A proline set in a helix, with a run of alanines and a leucine nearby and charged side chains all around, is the landmark of this site. The target is a cytochrome c domain-containing protein from Chitinophaga, possibly just one domain of it, and the binder is a nanobody. Every structure and every effect on binding described here comes from computation, with no experiment behind it.

Target: MQIMKTLVSVFLMATLLWACSPGLNPENTAKVEEAFAKYEDSPGKTVFRDKCAKCHGYRLPETRLAEKWPKTIDKMAPKAKLTDDQKAAVLAFVTKYAKAS

Starting nanobody: EVQLVESGGGLVQPGGSLRLSCAASGYTSNTYYNGWYRQAPGKGREFVAAILRSGSTDYADSVKGRFTISRDNSKNTVYLQMNSLRAEDTAVYYCAAVRSSSNSKFYWGQGTQVTVSS

Predicted starting complex, target first:
Amino acid sequence: MQIMKTLVSVFLMATLLWACSPGLNPENTAKVEEAFAKYEDSPGKTVFRDKCAKCHGYRLPETRLAEKWPKTIDKMAPKAKLTDDQKAAVLAFVTKYAKAS
Amino acid sequence: EVQLVESGGGLVQPGGSLRLSCAASGYTSNTYYNGWYRQAPGKGREFVAAILRSGSTDYADSVKGRFTISRDNSKNTVYLQMNSLRAEDTAVYYCAAVRSSSNSKFYWGQGTQVTVSS
Repeated sequence: MQIMKTLVSVFLMATLLWACSPGLNPENTAKVEEAFAKYEDSPGKTVFRDKCAKCHGYRLPETRLAEKWPKTIDKMAPKAKLTDDQKAAVLAFVTKYAKAS
Repeated sequence: EVQLVESGGGLVQPGGSLRLSCAASGYTSNTYYNGWYRQAPGKGREFVAAILRSGSTDYADSVKGRFTISRDNSKNTVYLQMNSLRAEDTAVYYCAAVRSSSNSKFYWGQGTQVTVSS
């Protein structure tokens, strides 16, 4: 009985690991360099690359339509401790390269 | 409620110029950036140019050196000066804005048609 309850708890912990959406792993430096090479340099690119992969890896700009990005950035900016100017710069970067509608 | 209204579109010959305007109403000065997008027939809507709150500008590669974005905050108006127009610039042009708030929103204008044709 106690062993079965413990096994159920382990399964629930495993499902919680799948709650994070996988993005591009920032530790895979070769893949990061390849993915970011297509973006023109800008202050927003720099801030995004440096600060915007903490929990979920990079959510690259092409994964969302431009109009979806403001809500995403509103959630991310406090966690990444972005200033208002950094938030604006990141928003300009991701909306420039956003998914075509 | 924020409204964006584009004007200045029309028919122009290749090599010609047009100046688009985007007048904003119902908005505060708290805007992260203003931008222009375009949608050609049968294509997705694509980025053209942006101007940030800081005044910094950015352009799509296809329009660099030909298009200039600018802003007059006293008139709540954003401009797109389009020079050396080409047939591939034919599209509906949309202005866009993102307001600074705890619930940021992306606002679109209604669009203005630009046609570059002989």

Numbering runs sequentially along each chain, without an antibody scheme. In the starting model, the binder's F106 and V98 in CDR3 flank that proline, target P70, while binder S104 hydrogen-bonds to target D74. Binder Y32, Y33 and L52 lie along the target helix running from K87 to T95, and binder F47, D58 and Y59 gather around target K96. Swaps are always in the nanobody, and each mutant is compared with the parent sequence, meaning the best design so far.

R53→Q/F106→V is predicted to bind far more weakly. R53 only grazes target D84 and D85, whereas the F106 ring rests against target A66, E67, P70 and T95. Valine probably cannot span that surface, but the mutant yields no reliable pose and the two swaps cannot be separated.

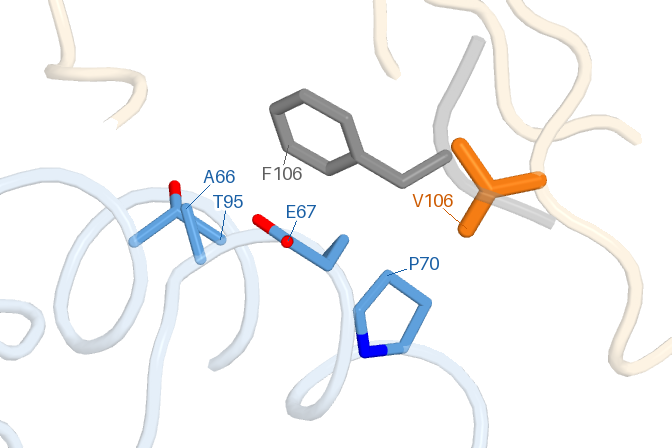
F106→V beside target A66, E67, P70 and T95, with the old side chain gray, the new one orange and target residues blue. Only one of the repeated predictions is pictured each time, with dashes for its possible hydrogen bonds; the discussion ignores those that don't recur across predictions.

With Y32→Q/R53→Y/S101→R, the modelled interface improves. Y53 hydrogen-bonds to target D85 and leans on A88, where arginine made little contact, and R101 gains a backbone hydrogen bond to target K87. Q32 keeps target L91 but gives up K87 and A88. The new contacts plausibly outweigh that loss, and all three swaps enter the parent sequence.

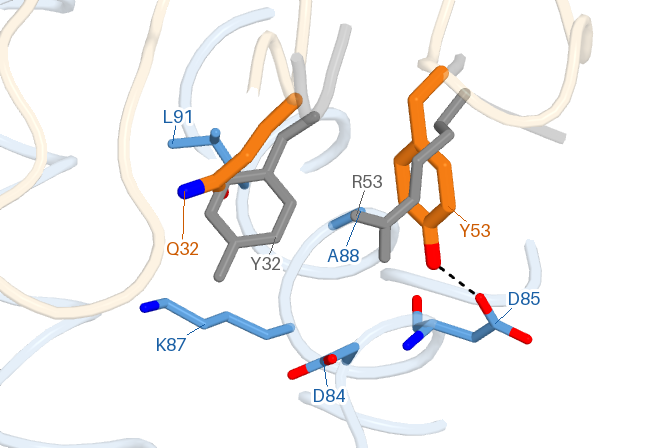
Y32→Q and R53→Y with target D84, D85, K87, A88 and L91.

Y33→R/L52→I/N103→Y is a much poorer predicted binder. In the parent sequence, Y33 touches target A92 and hydrogen-bonds to T95, L52 covers A88 and A92, and N103 is at the fringe near D74. A charge may be unwelcome on this mostly nonpolar helix face, though without a trustworthy pose that remains a guess.

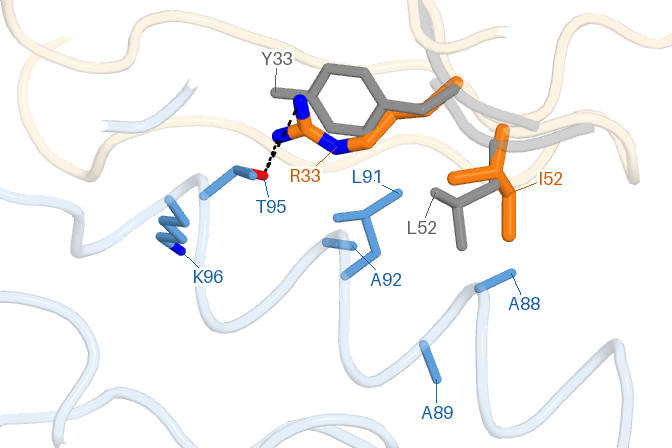
Y33→R and L52→I against target A88, L91, A92 and T95.

F106→A alone sends computed binding sharply down. No dependable complex emerges, but this time the responsible swap is clear. Removing the ring presumably leaves target A66, E67 and P70 without their large nonpolar partner.

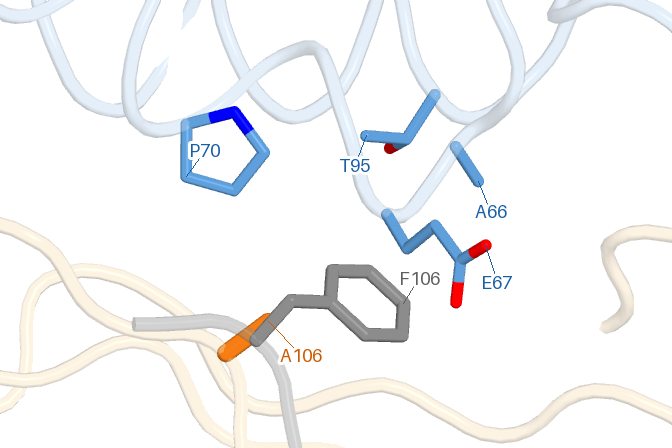
F106→A facing target A66, E67, P70 and T95.

L52→M/Y53→R/D58→S leaves predicted binding about level. Methionine covers target A88 and A92 as leucine does. R53 makes no lasting contact, and S58 loses the salt bridge to target K96 but also escapes the like charge of target E40. Binder R45 gains a backbone hydrogen bond with the target's S101. Gains and losses may cancel, and the parent sequence stays.

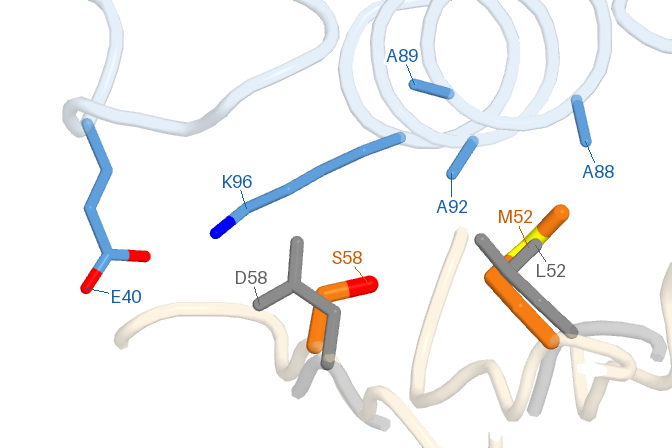
L52→M and D58→S near target E40, A88, A92 and K96.

D58→E/S102→E/F106→K is expected to reduce affinity greatly. The model cannot place this mutant with confidence. Lysine replaces the ring over target P70, which could be enough given the alanine result, so little can be concluded about either glutamate.

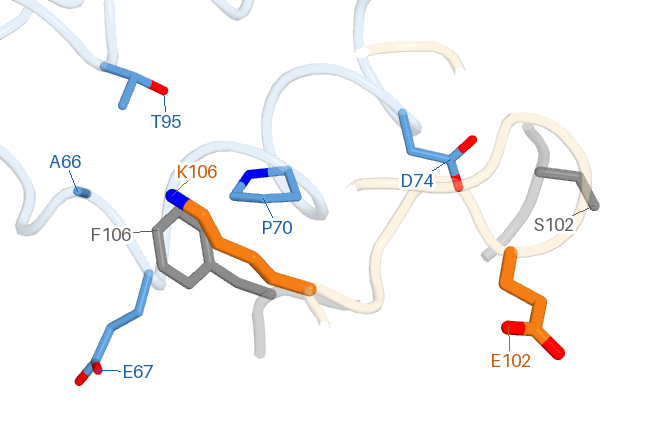
F106→K and S102→E with target A66, E67, P70 and D74.

The modelled interface deteriorates with Y53→I/S104→D. Isoleucine holds neither of the tyrosine's partners, target D85 and A88. D104 keeps the backbone hydrogen bond to target D74, but loses serine's side-chain bond and its contact with P70, and puts one carboxylate beside another. Either change could contribute.

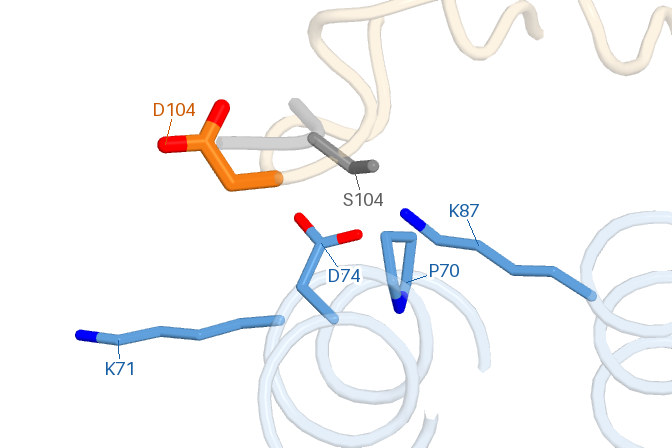
S104→D near target P70, K71, D74 and K87.

For Y33→N/S104→Y, computed binding drops steeply. Asparagine is probably too short to reproduce the Y33 contacts with target A92 and T95, and tyrosine may crowd the spot where serine meets D74. The pose is too uncertain to test either idea.

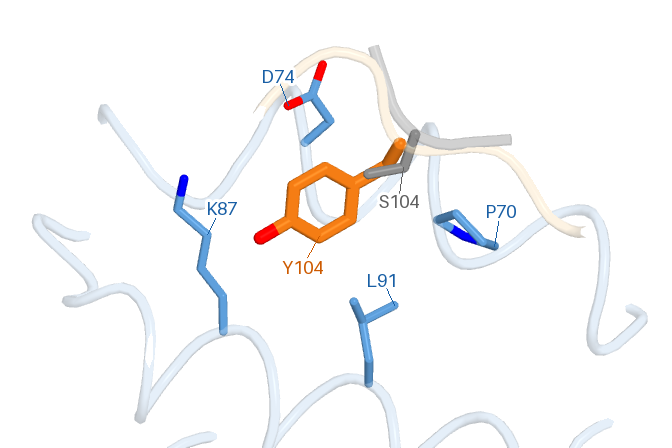
S104→Y among target P70, D74, K87 and L91.

V98→Y/S104→G is predicted to bind much more weakly. Locally it looks attractive: Y98 retains target P70 and L91 and adds hydrogen bonds to D74 and K87, while G104 bonds through its backbone to K71 and D74. However, the serine hydroxyl is gone, binder Y53 lets go of target D85 and A88, and binder L52 shifts from target A92 to A89. The larger residue may nudge the whole nanobody out of its fit.

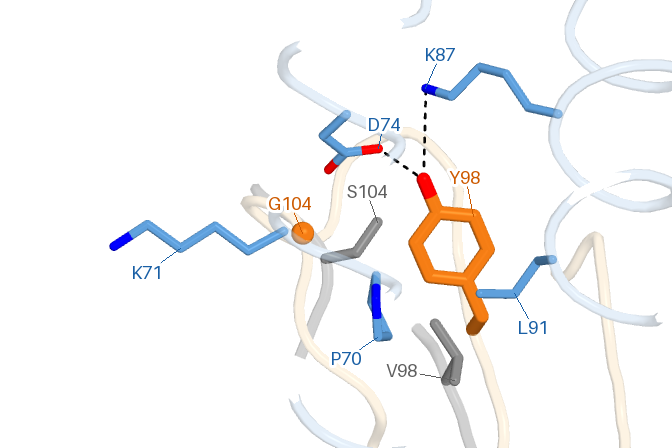
V98→Y and S104→G with target P70, K71, D74, K87 and L91.

Q32→Y/S102→Y is a better predicted binder. The restored Y32 contacts target A88 as well as L91 and hydrogen-bonds to the A88 backbone, while Y102 merely brushes target D84. Binder R45 picks up the backbone bond to target S101, although binder Y33 loses target A92 and V98 loses L91. The contacts point toward Y32, without isolating it, and both swaps are kept.

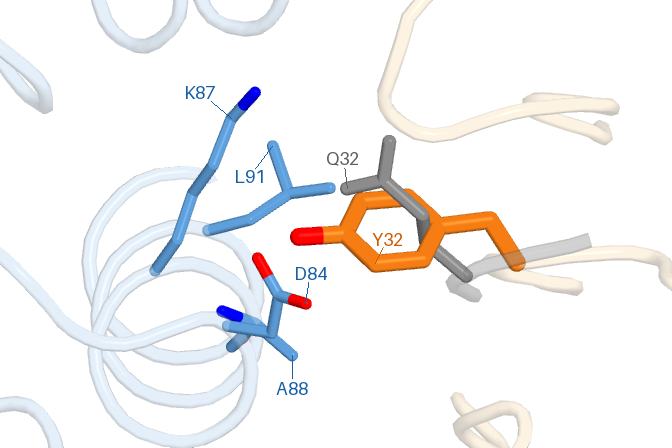
Q32→Y alongside target D84, K87, A88 and L91.

F106→N is expected to reduce affinity severely, and its pose cannot be trusted. A small polar amide does not rescue the position that alanine failed to fill, which supports the idea that target A66, E67 and P70 need a broad nonpolar surface against them.

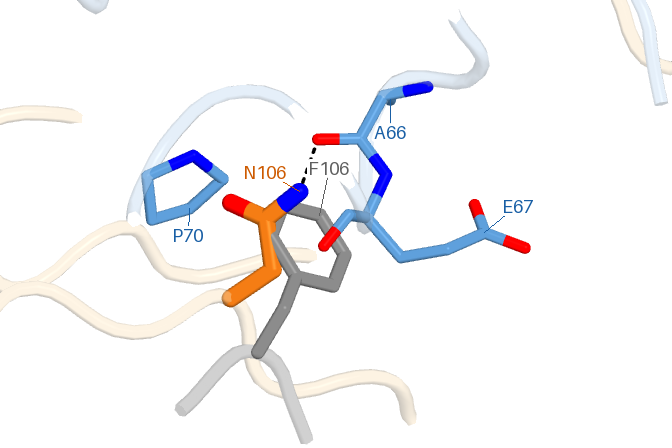
F106→N opposite target A66, E67 and P70.

With Y53→R/R101→G/Y102→S, computed binding goes down a long way. R53 forms a salt bridge with target D85, but G101 surrenders the one that R101 now makes with target D84, along with the backbone bond to K87. The binder's Y32 and R45 also lose their hydrogen bonds to target A88 and S101. Since arginine at 53 was tolerated in an earlier combination, I suspect the CDR3 swaps more.

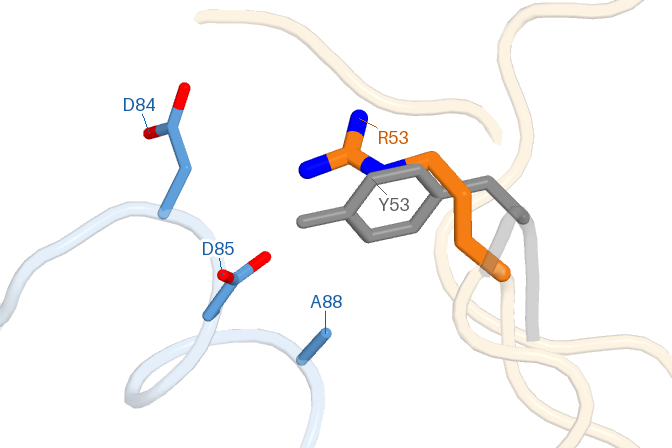
Y53→R near target D84, D85 and A88.

Y33→F/Y53→I/D58→E makes a far poorer predicted binder. F33 still lies against the helix, at target L91 and A92, but has no hydroxyl to bond with T95. I53 again finds no stable partner, and the longer E58 loses the salt bridge to target K96. All three positions give up polar contacts, and new bonds from binder Y32 and Y37 apparently do not compensate.

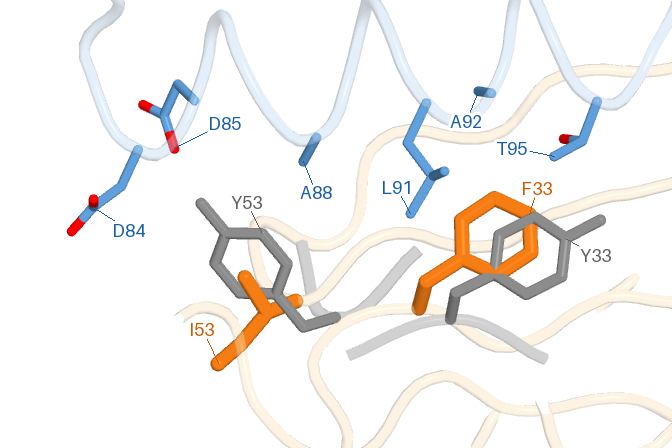
Y33→F and Y53→I along target D85, A88, L91, A92 and T95.

S54→N makes essentially no difference to computed binding. Serine has no persistent contact and asparagine only skims target D85, as fits a position at the rim. The swap is not kept.

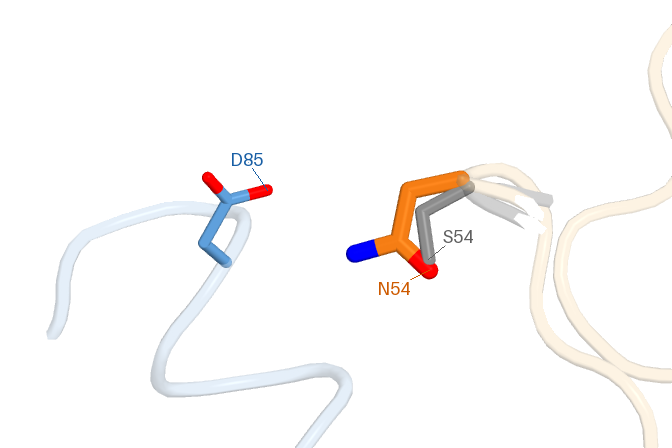
S54→N and target D85.

T28→I leaves expected affinity about the same. Neither residue engages the target, so the extra hydrophobic surface has nothing to cover, and the parent sequence keeps threonine.

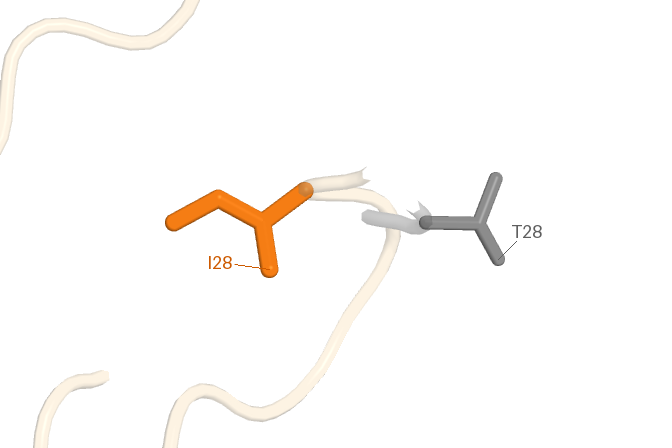
T28→I, with no target residue close enough to draw.

S56→Y is predicted to bind more tightly. Serine makes no lasting contact here, while the tyrosine ring reaches target P43. Aromatic rings sit well against proline, and this one probably extends the interface without displacing anything. The gain belongs to this swap alone, and it joins the parent sequence.

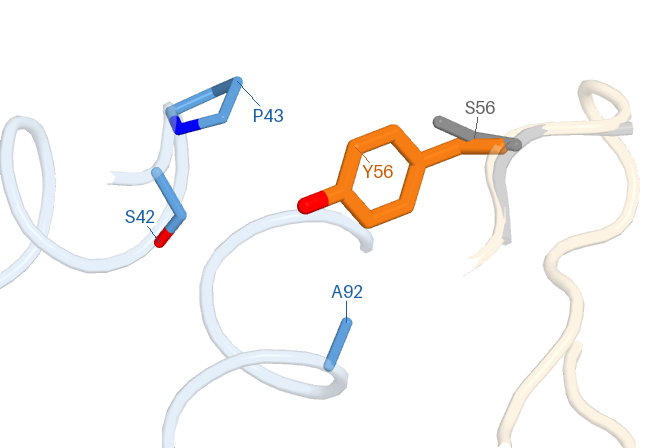
S56→Y with target S42, P43 and A92.

Under Y33→E/F106→W, the modelled interface deteriorates badly, to the point that no convincing pose is found. Glutamate puts a charge where tyrosine meets target L91 and T95, and tryptophan may be too big for the phenylalanine's place over P70. Because they arrive together, tryptophan is not ruled out on its own.

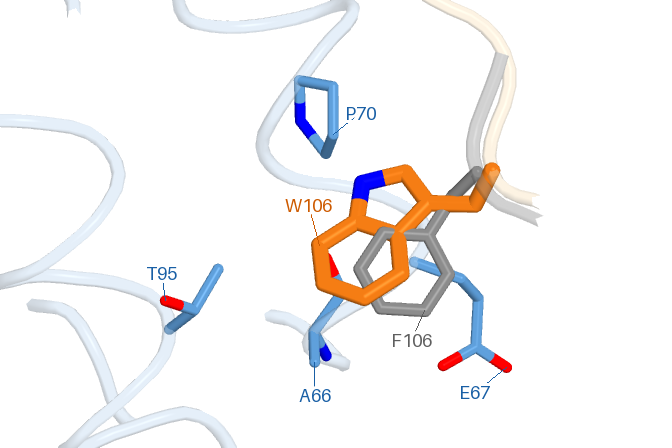
F106→W, laid onto the earlier design's pose, with target A66, E67, P70 and T95.

T31→I/Y59→L is expected to enhance affinity. Position 31 has no stable target contact before or after, and L59 keeps the same backbone hydrogen bond to target K96. Binder V98 regains target L91, but Y32 loses target A88 and R101 loses its salt bridge to D84. The contacts do not explain the gain. Both swaps are carried forward.

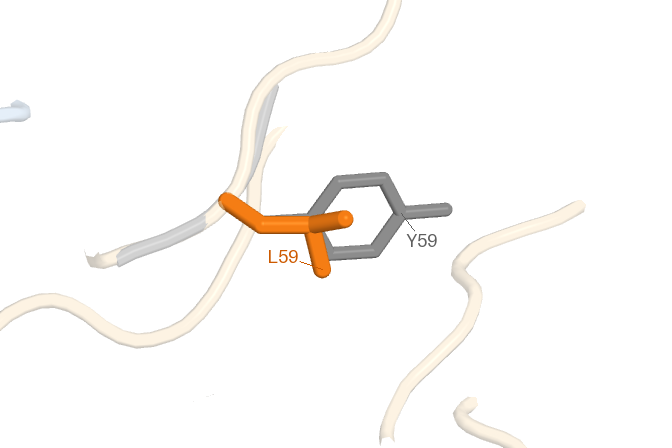
Y59→L, with no target residue near enough to be shown.

N103→T/S104→W lowers computed binding. Tryptophan spreads across target P70, D74, K87, A88 and L91, but the hydrogen bonds from positions 103 and 104 to target K71 and D74 disappear. Binder Y32 also loses target L91, and R101 loses D84 and K87. The added bulk seems to come at the expense of polar bonds and its neighbours' contacts.

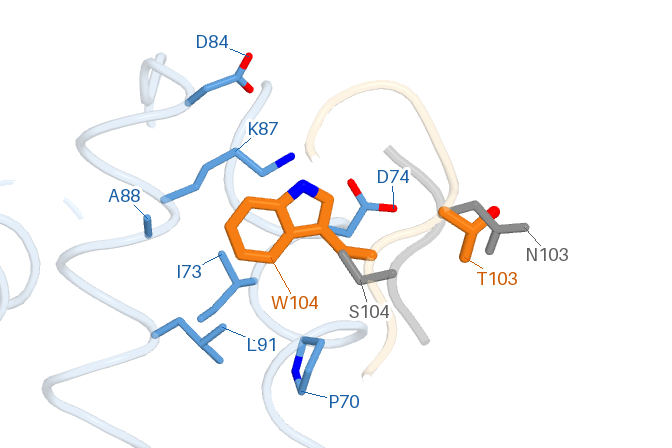
S104→W and N103→T amid target P70, D74, K87, A88 and L91.

The best design overall is therefore the one carrying T31→I/R53→Y/S56→Y/Y59→L/S101→R/S102→Y relative to the start, with position 32 back at tyrosine. It is a far better predicted binder than the starting nanobody, and its interface is modelled with confidence.

Final nanobody: EVQLVESGGGLVQPGGSLRLSCAASGYTSNIYYNGWYRQAPGKGREFVAAILYSGYTDLADSVKGRFTISRDNSKNTVYLQMNSLRAEDTAVYYCAAVRSRYNSKFYWGQGTQVTVSS

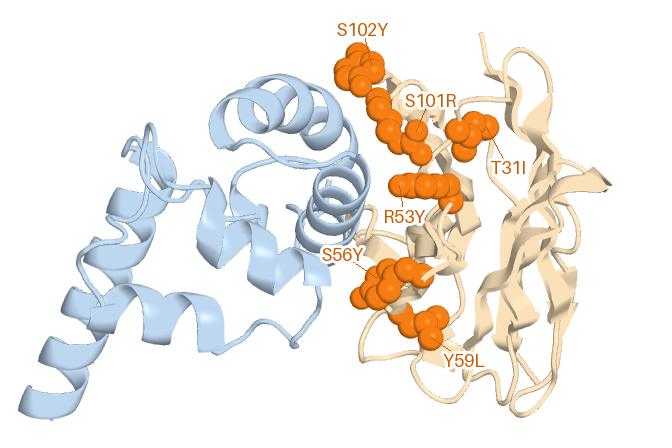
The whole final complex, with the target pale blue, the binder pale orange and side chains that differ from the start as orange spheres.

What the predictions favor most clearly is phenylalanine at binder position 106, over target A66, E67 and P70. Alanine and asparagine are each very costly there on their own. They also favor Y33, with its ring near target L91 and its hydroxyl on T95, although every replacement came with other swaps. Binder Y32, L52 and V98 complete the nonpolar cover of target P70, A88, L91 and A92, and methionine appears acceptable at 52.

Around that core, the models prefer a small hydrogen-bonding serine at 104 facing target D74, with N103 reaching K71 and R101 lying by D84 and K87. Binder D58 pairs with target K96 and binder K64 with target E40, though D58 may be dispensable. At the rim, tyrosine at 56 against target P43 is the one gain traced to a single swap. Y53 arrives in an improved mutant but has no steady contact in the final model, so its role is less certain.

The predictions argue against shrinking F106 and, more tentatively, against a charge at 33, an acid beside target D74, or bulky rings at 98 and 104, where extra local contact can come with losses elsewhere in the interface.